# Changing a nanobody against an acyl-CoA thioesterase

The target is an acyl-CoA thioesterase from Planctomycetota: MGVVHHTVYPVWFEMGRTELLRSTGRNYRDLEAQGILLAVVRLEARYRAPARYDDLVTLRTTLRSAGHVKIEHDYELRRGDEVLAIGSTTLACLDREGRARPIPEGLFDSTTNPQPIHTARR

The starting nanobody, numbered sequentially along its chain: QVQLVESGGGLVQAGGSLRLSCVVSGSISSISVLGWYRQAPGKQRELVAAINSDGSSLYVDSVKGRFTISKDNAKKTVYLQMNSLKPEDTADYFCNLLDYGRGILDVWGQGTQVTVSS

A model of the two together, with the target as the first chain:
Amino acid sequence: MGVVHHTVYPVWFEMGRTELLRSTGRNYRDLEAQGILLAVVRLEARYRAPARYDDLVTLRTTLRSAGHVKIEHDYELRRGDEVLAIGSTTLACLDREGRARPIPEGLFDSTTNPQPIHTARR
Amino acid sequence: QVQLVESGGGLVQAGGSLRLSCVVSGSISSISVLGWYRQAPGKQRELVAAINSDGSSLYVDSVKGRFTISKDNAKKTVYLQMNSLKPEDTADYFCNLLDYGRGILDVWGQGTQVTVSS
């Protein structure tokens, strides 16, 4: 068949938002060590065209909004000019006991950086 | 499976009070967060208040001192007491459940409209 399994897209979305956070000088491991947990509470994906093994694809990850306790990202997967998939995630900010807590000030400030992320398919 | 049904919305004059109710039907775990969100026309849905399974609560600054979230575990109902209402509180109000004991379940009600006239 030569097409990428659709179960890979959530992994690519996670890589995209991880890289977006890293571009601000932060990472999820450090947040977790501080007792700040970001859990995916909603994931949506819409498939437009199949990605194939060895395709060179680009994932654009955008911070759509950062509320008081929830964070939303949008994702767009392309092969050149062709959109292969779009998606979104909602993360909830929790403490170690699973209680909702405020997102730390400055973690996702008003300077949102949508970044193209070049991701090779394996 | 799990459904949230809000009630208690309506038209009220500025300075008045309303109490919203949200009944949770179906199975939920003891590890959950219930919350109230609101959405004014043309705006994004925003948190108003949340209450954790241990009863601790969280409020956004714009409603602190005016709104109180509470729950009745026996009736599986969460309440939002809204006092000193202002026209900017006008919105559709939505109940939300996050249920971690059942594998992170994010459920929304259909909403109840609150209109505060000046």

Every structure and every effect on binding described here is a computed prediction, not a measurement.

## The CDR2 and CDR3 loops

Is the p.Leu58Ala + p.Leu98Phe candidate predicted to bind worse than the starting design, our running best? Yes, it is. The changes shorten a side chain in the binder's CDR2 and put an aromatic ring into CDR3. Neither design settles into a reliable position on the target, so there are no contacts to explain the drop.

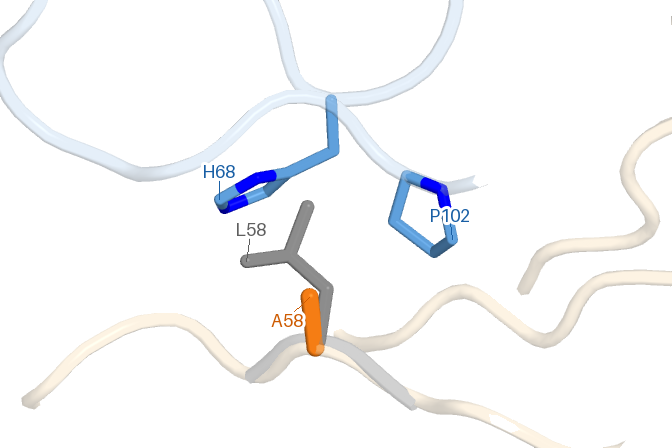
The p.Leu58Ala change near target His68 and Pro102, with the old binder laid onto the new pose, the old side chain gray, the new one orange and target residues blue. Throughout, dashed lines are the polar contacts of just the one model drawn; a bond that most other predictions lack is treated as absent in the text.

Is the binder improved by p.Ser56Thr + p.Leu58Pro? It appears not; predicted binding worsens. Both changes lie in CDR2, where threonine adds a methyl group and proline restricts the backbone. The binding position stays uncertain, so the cause is unclear.

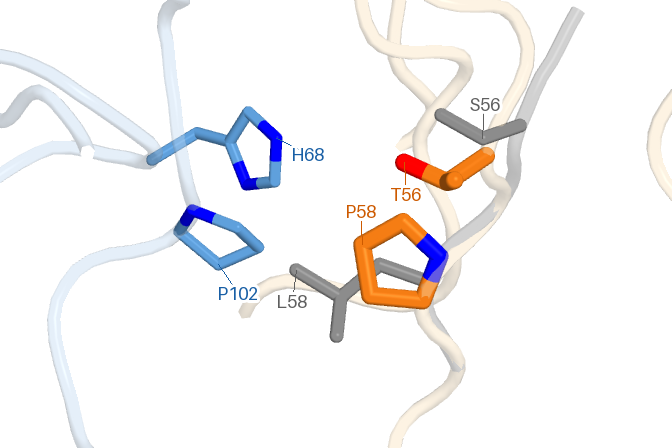
The p.Ser56Thr + p.Leu58Pro changes near target His68 and Pro102, with the old binder laid onto the new pose.

Is p.Leu58Met + p.Leu98Glu likely to gain or lose affinity? It is predicted to lose. Methionine keeps binder position 58 hydrophobic, while glutamate puts a charge at 98, but again there is no trustworthy complex to interpret. The running best stands.

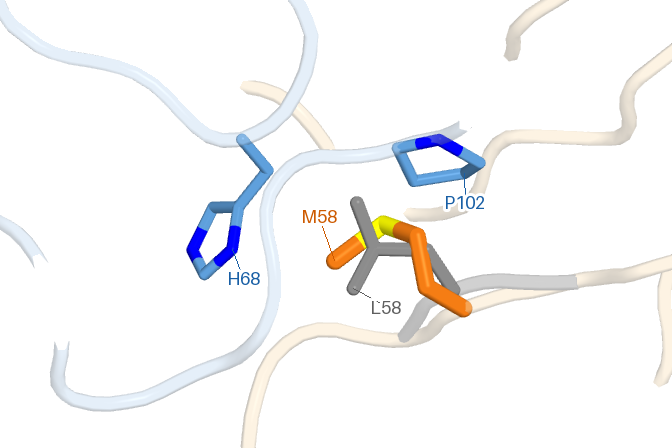
The p.Leu58Met change near target His68 and Pro102, with the old binder laid onto the new pose.

Is p.Tyr100Asn + p.Leu105Met expected to bind worse than the running best? No, it is predicted to be better, and both CDR3 changes are carried forward. The nanobody now takes up a credible position, with its Asn100 hydrogen bonding to the backbone of target Gly98. Its Met105 makes no consistent contact. A small polar side chain may fit at 100 more easily than a tyrosine ring, but the two changes arrive together and neither can claim the gain alone.

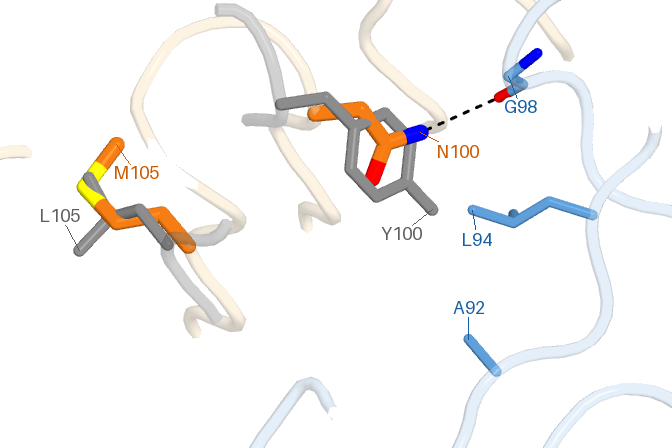
The p.Tyr100Asn + p.Leu105Met changes with target Ala92, Leu94 and Gly98.

## Around the target's Val41 and Lys70

Does p.Ile31Ser + p.Asp106Asn improve the binder? It appears not; predicted binding is far worse, and the complex becomes uncertain. In the running best, CDR1's Ile31 only grazes target Glu97, whereas CDR3's Asp106 rests against target Val41 and forms a salt bridge with target Lys70. Asparagine has nearly the shape of aspartate but no charge, so the salt bridge is the natural suspect, although this pair cannot establish that.

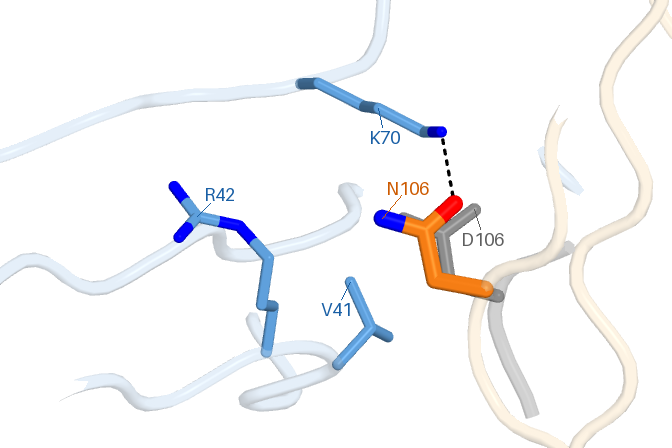
The p.Asp106Asn change with target Val41, Arg42 and Lys70.

Should we expect p.Ile31Val + p.Leu98Tyr to gain or lose affinity? The prediction is a large loss, with no dependable placement of the binder. Valine trims a residue at the fringe of the interface. Tyrosine replaces the binder's Leu98, which lies against Val41 on a target strand. A rigid ring with a hydroxyl may be awkward on that small hydrophobic surface, though the change at 31 could also contribute.

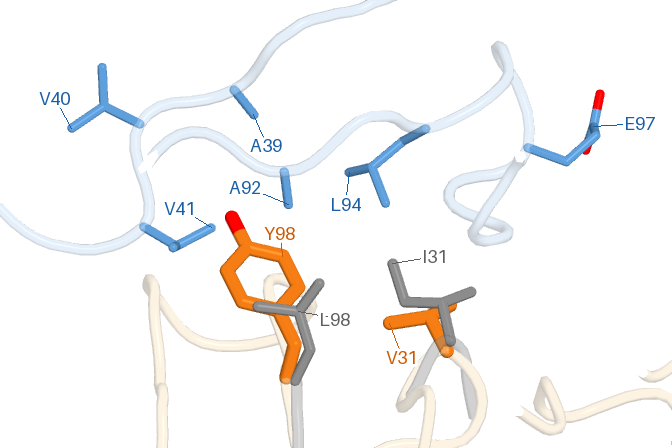
The p.Ile31Val + p.Leu98Tyr changes laid onto the earlier design's pose, with target Ala39, Val40, Val41, Ala92, Leu94 and Glu97.

Is p.Asp106Ser predicted to bind worse than the running best? Yes, far worse, and the model no longer places the nanobody reliably. Here binder position 106 changes alone. Serine is neutral and shorter than aspartate, so it cannot form the salt bridge with target Lys70 and offers less surface to target Val41. Those contacts probably help to anchor CDR3.

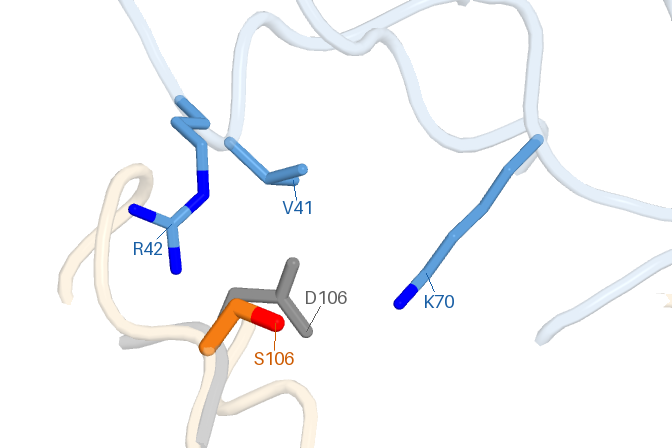
The p.Asp106Ser change laid onto the earlier design's pose, with target Val41, Arg42 and Lys70.

## The CDR2 side of the interface

Is the binder improved by p.Asn52Ser? It appears not; predicted binding falls sharply, and the binding position is in doubt. The binder's Asn52 sits against Arg99 and hydrogen bonds to the backbone of Ala100, both in a target loop. Serine can also form hydrogen bonds, but its shorter side chain may not span the gap.

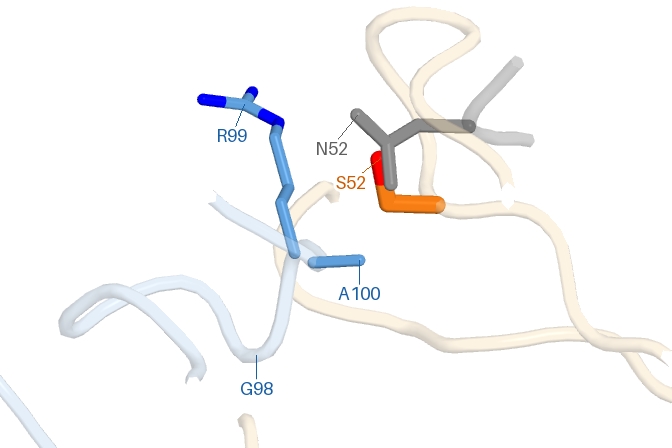
The p.Asn52Ser change with target Gly98, Arg99 and Ala100.

Is p.Leu58Asn + p.Asp106Ser likely to gain or lose affinity? It is predicted to lose a great deal, and no convincing complex forms. The binder's Leu58 lies along target Ala100, Arg101 and Pro102, where a polar amide would seem a poor substitute. But p.Asp106Ser, which removes the salt bridge to target Lys70, causes a large drop by itself, so we learn little about position 58.

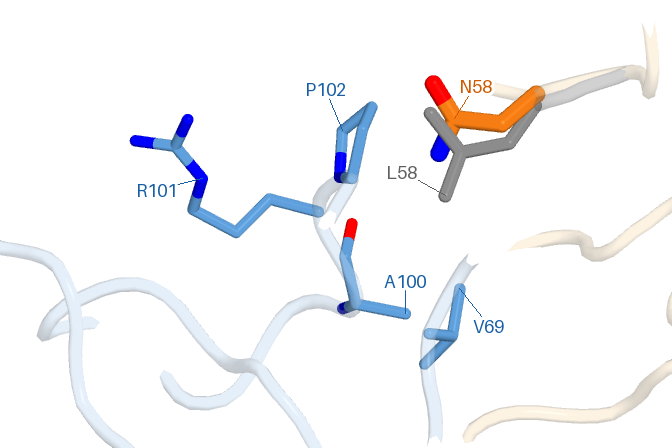
The p.Leu58Asn change laid onto the earlier design's pose, with target Val69, Ala100, Arg101 and Pro102.

Is p.Asn52Leu expected to bind worse than the running best? Yes, much worse, again without a reliable placement. Leucine is close to asparagine in size and might still lean on target Arg99, but its side chain cannot hydrogen bond to the backbone of target Ala100. Taken with the serine result, this suggests that the site needs both reach and polarity.

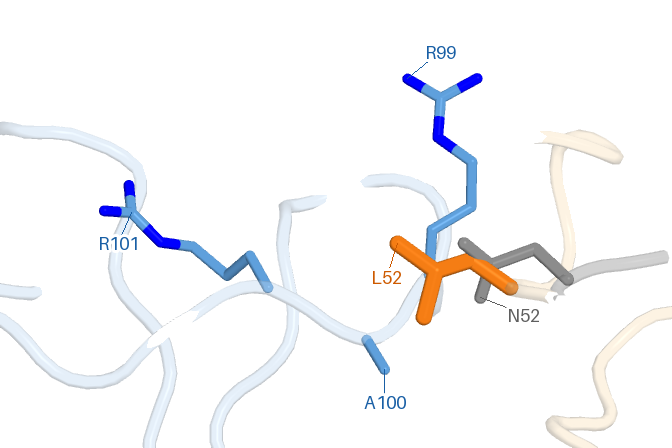
The p.Asn52Leu change laid onto the earlier design's pose, with target Arg99, Ala100 and Arg101.

Does p.Asn52Gln + p.Asp106Glu improve the binder? It appears not; predicted binding is far worse and the arrangement uncertain. Each change keeps the functional group and adds one methylene. That may misplace the amide facing target Ala100, the carboxylate facing target Lys70, or both. Keeping the chemistry is apparently not enough at one or both of these sites.

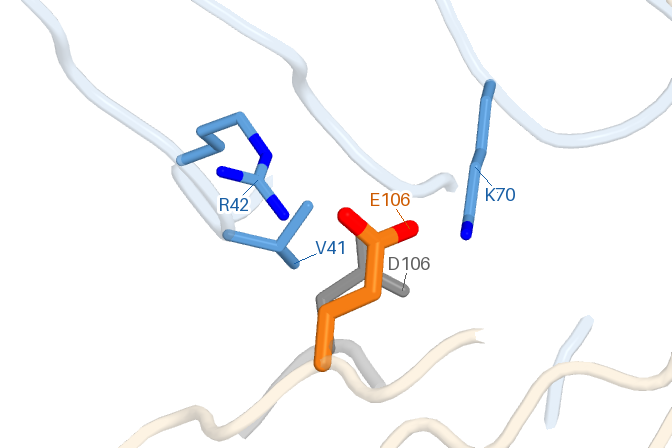
The p.Asp106Glu change laid onto the earlier design's pose, with target Val41, Arg42 and Lys70.

Would p.Tyr59Leu gain or lose affinity? It is predicted to lose, though less severely than the changes at 52. The binder's Tyr59, in CDR2, merely brushes target His68, yet with leucine the complex becomes uncertain. So faint a contact does not explain the result; perhaps the ring supports the nanobody's own structure. The running best is still p.Tyr100Asn + p.Leu105Met.

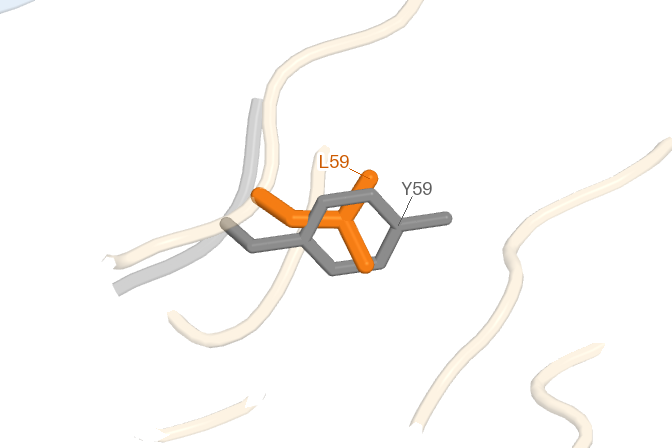
The p.Tyr59Leu change, with no target residue close enough to be drawn.

## CDR3 and the target's strands

Is p.Ile31Ser + p.Leu98Met predicted to bind worse than the running best? No, it is better, and it becomes the new running best. The binder's Ser31 gives up the light touch on target Glu97. Its Met98 keeps leucine's contact with target Val41 and also reaches target Ala92, as a longer, flexible hydrophobic side chain might.

Other contacts shift too. The binder's Asn100 loses its hydrogen bond to target Gly98 and settles against target Ala39, and its Val33 leaves target Ala100. Its Ile104 gains contact with target Val40, while its Met105 forms a backbone-to-backbone hydrogen bond with target Val41. CDR3 thus seems to sit more closely along this strand. Methionine is a plausible cause, but neither change is tested alone. Since Ser31 is tolerated here, the earlier loss with p.Ile31Ser + p.Asp106Asn points more firmly to position 106.

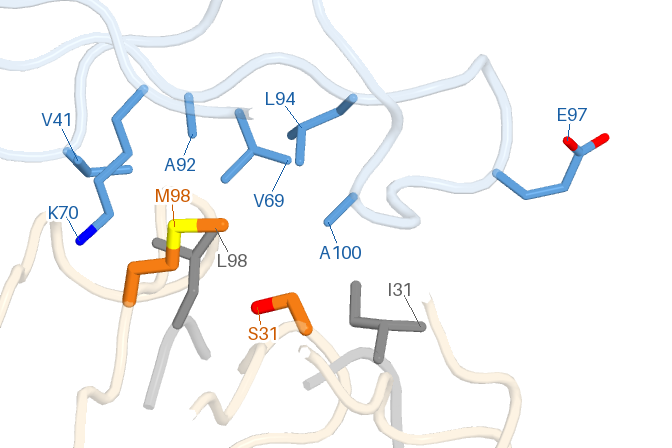
The p.Ile31Ser + p.Leu98Met changes with target Val41, Val69, Lys70, Ala92, Leu94, Glu97 and Ala100.

Is this binder improved by p.Ser56Trp + p.Met105Val? It appears not; predicted binding drops steeply, leaving no dependable complex. The binder's Ser56 only skims target Arg99, and tryptophan may be too bulky there. Valine at binder position 105 could in principle keep the backbone hydrogen bond to target Val41, although branching so near the backbone might disturb the loop. Either change could be responsible.

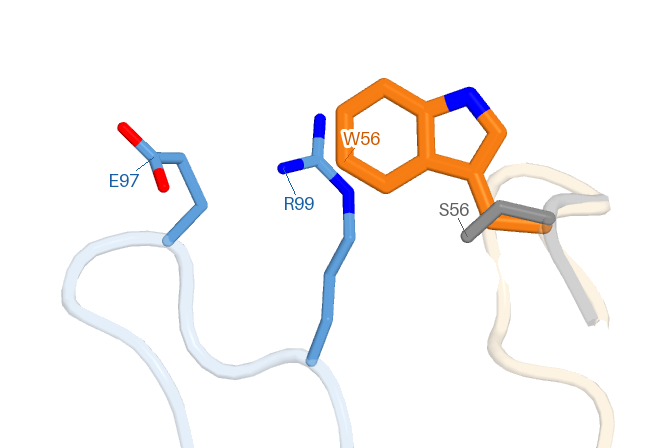
The p.Ser56Trp change laid onto the earlier design's pose, with target Glu97 and Arg99.

Is p.Asn96Ile + p.Ile104Val likely to gain or lose affinity? A large loss is predicted, and the placement becomes unreliable. The binder's Asn96 hydrogen bonds to target Lys70, which an isoleucine side chain cannot do. Its Ile104 covers target Val40 and Val41, and valine offers them one carbon less. Both CDR3 contacts may suffer, in unknown proportion.

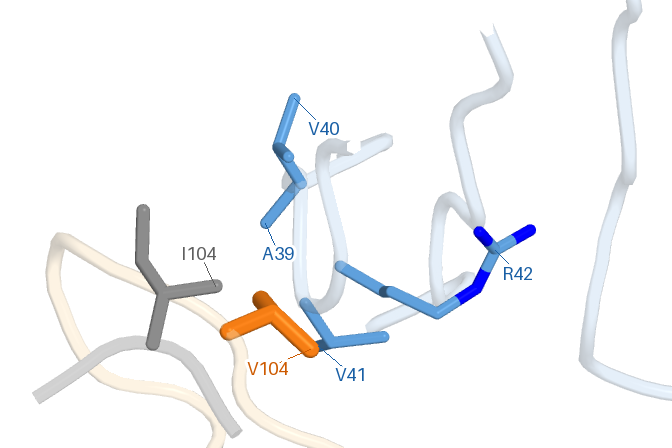
The p.Ile104Val change laid onto the earlier design's pose, with target Ala39, Val40, Val41 and Arg42.

Is p.Ser56His + p.Asn100Glu expected to bind worse than the running best? Yes, far worse, with no settled position on the target. Histidine brings a ring to the binder's marginal contact with target Arg99. Glutamate puts a longer, charged side chain where the binder's Asn100 meets target Ala39, which offers no countercharge. Crowding and an unpaired charge are both possible explanations.

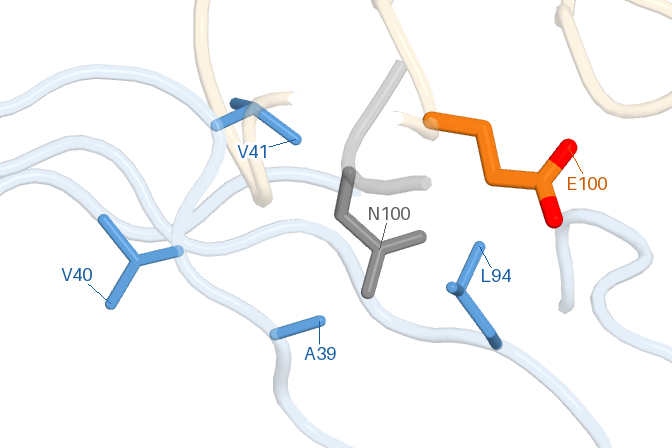
The p.Asn100Glu change laid onto the earlier design's pose, with target Ala39, Val40, Val41 and Leu94.

Is the binder improved by p.Gly103Arg? It appears so; predicted binding is better, and the change is kept. Neither glycine nor arginine at this CDR3 position makes a persistent contact with the target, so the contacts do not explain the gain. Replacing a flexible glycine might steady the loop beside the binder's Ile104, but that is conjecture.

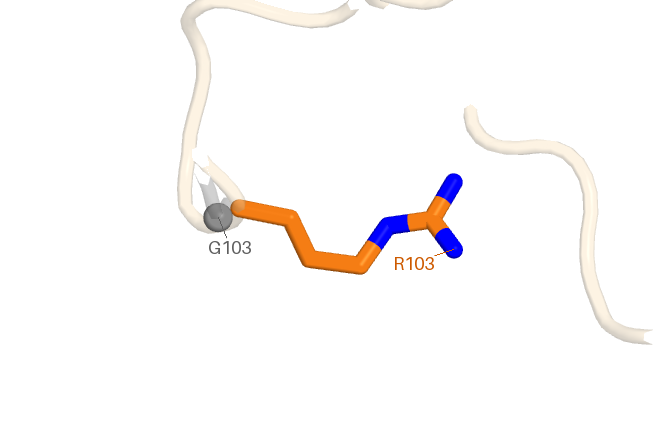
The p.Gly103Arg change, with no target residue close enough to be drawn.

## The whole interface

The best design overall carries p.Ile31Ser + p.Leu98Met + p.Tyr100Asn + p.Gly103Arg + p.Leu105Met. It is predicted to bind far better than the starting nanobody, though confidence in its modelled interface is only moderate.

Its sequence is: QVQLVESGGGLVQAGGSLRLSCVVSGSISSSSVLGWYRQAPGKQRELVAAINSDGSSLYVDSVKGRFTISKDNAKKTVYLQMNSLKPEDTADYFCNLMDNGRRIMDVWGQGTQVTVSS

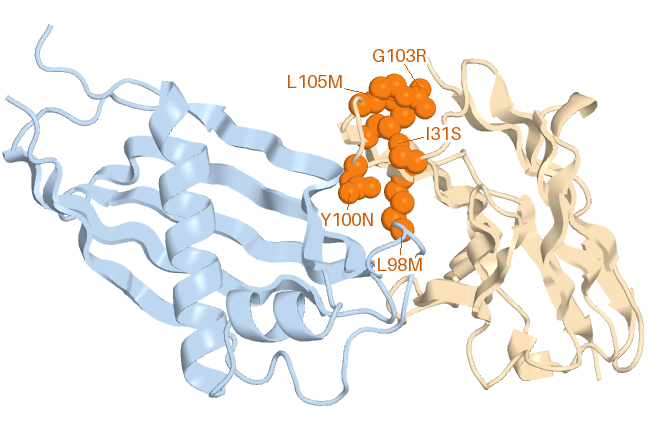
The final complex, with the target pale blue, the binder pale orange and the side chains that differ from the start as orange spheres.

So what does this target want from a binder? Along its strands, the predictions favor a CDR3 with aliphatic side chains and backbone pairing. The binder's Met98 meets target Val41, Lys70 and Ala92, its Ile104 covers target Val40 and Val41, and its Met105 hydrogen bonds through the backbone to target Val41. A small neutral Asn100 lies against target Ala39. For target Lys70, the predictions favor polar partners: a salt bridge from the binder's Asp106 and a hydrogen bond from its Asn96, with framework Tyr37 alongside.

At the target loop from Arg99 to Pro102, they favor the binder's Asn52 for its backbone hydrogen bond to target Ala100. The binder's Asp54 pairs with target Arg99, and its Leu58 supplies a hydrophobic surface. Framework Leu47 and Val60 meet target His68, with Leu47 also reaching Val69. Asp54 and these framework contacts are modelled but never varied. Tyr59 and Arg103 of the binder are favored despite little or no contact.

The clearest things to avoid, going by the predictions, are serine or leucine at binder position 52 and removal of the acid at 106. Rings at 56 or 98, glutamate at 98 or 100, valine at 104 or 105, replacement of Asn96 or Leu58, and longer side chains at 52 and 106 also accompany predicted losses, but only in paired changes, so those warnings are less certain.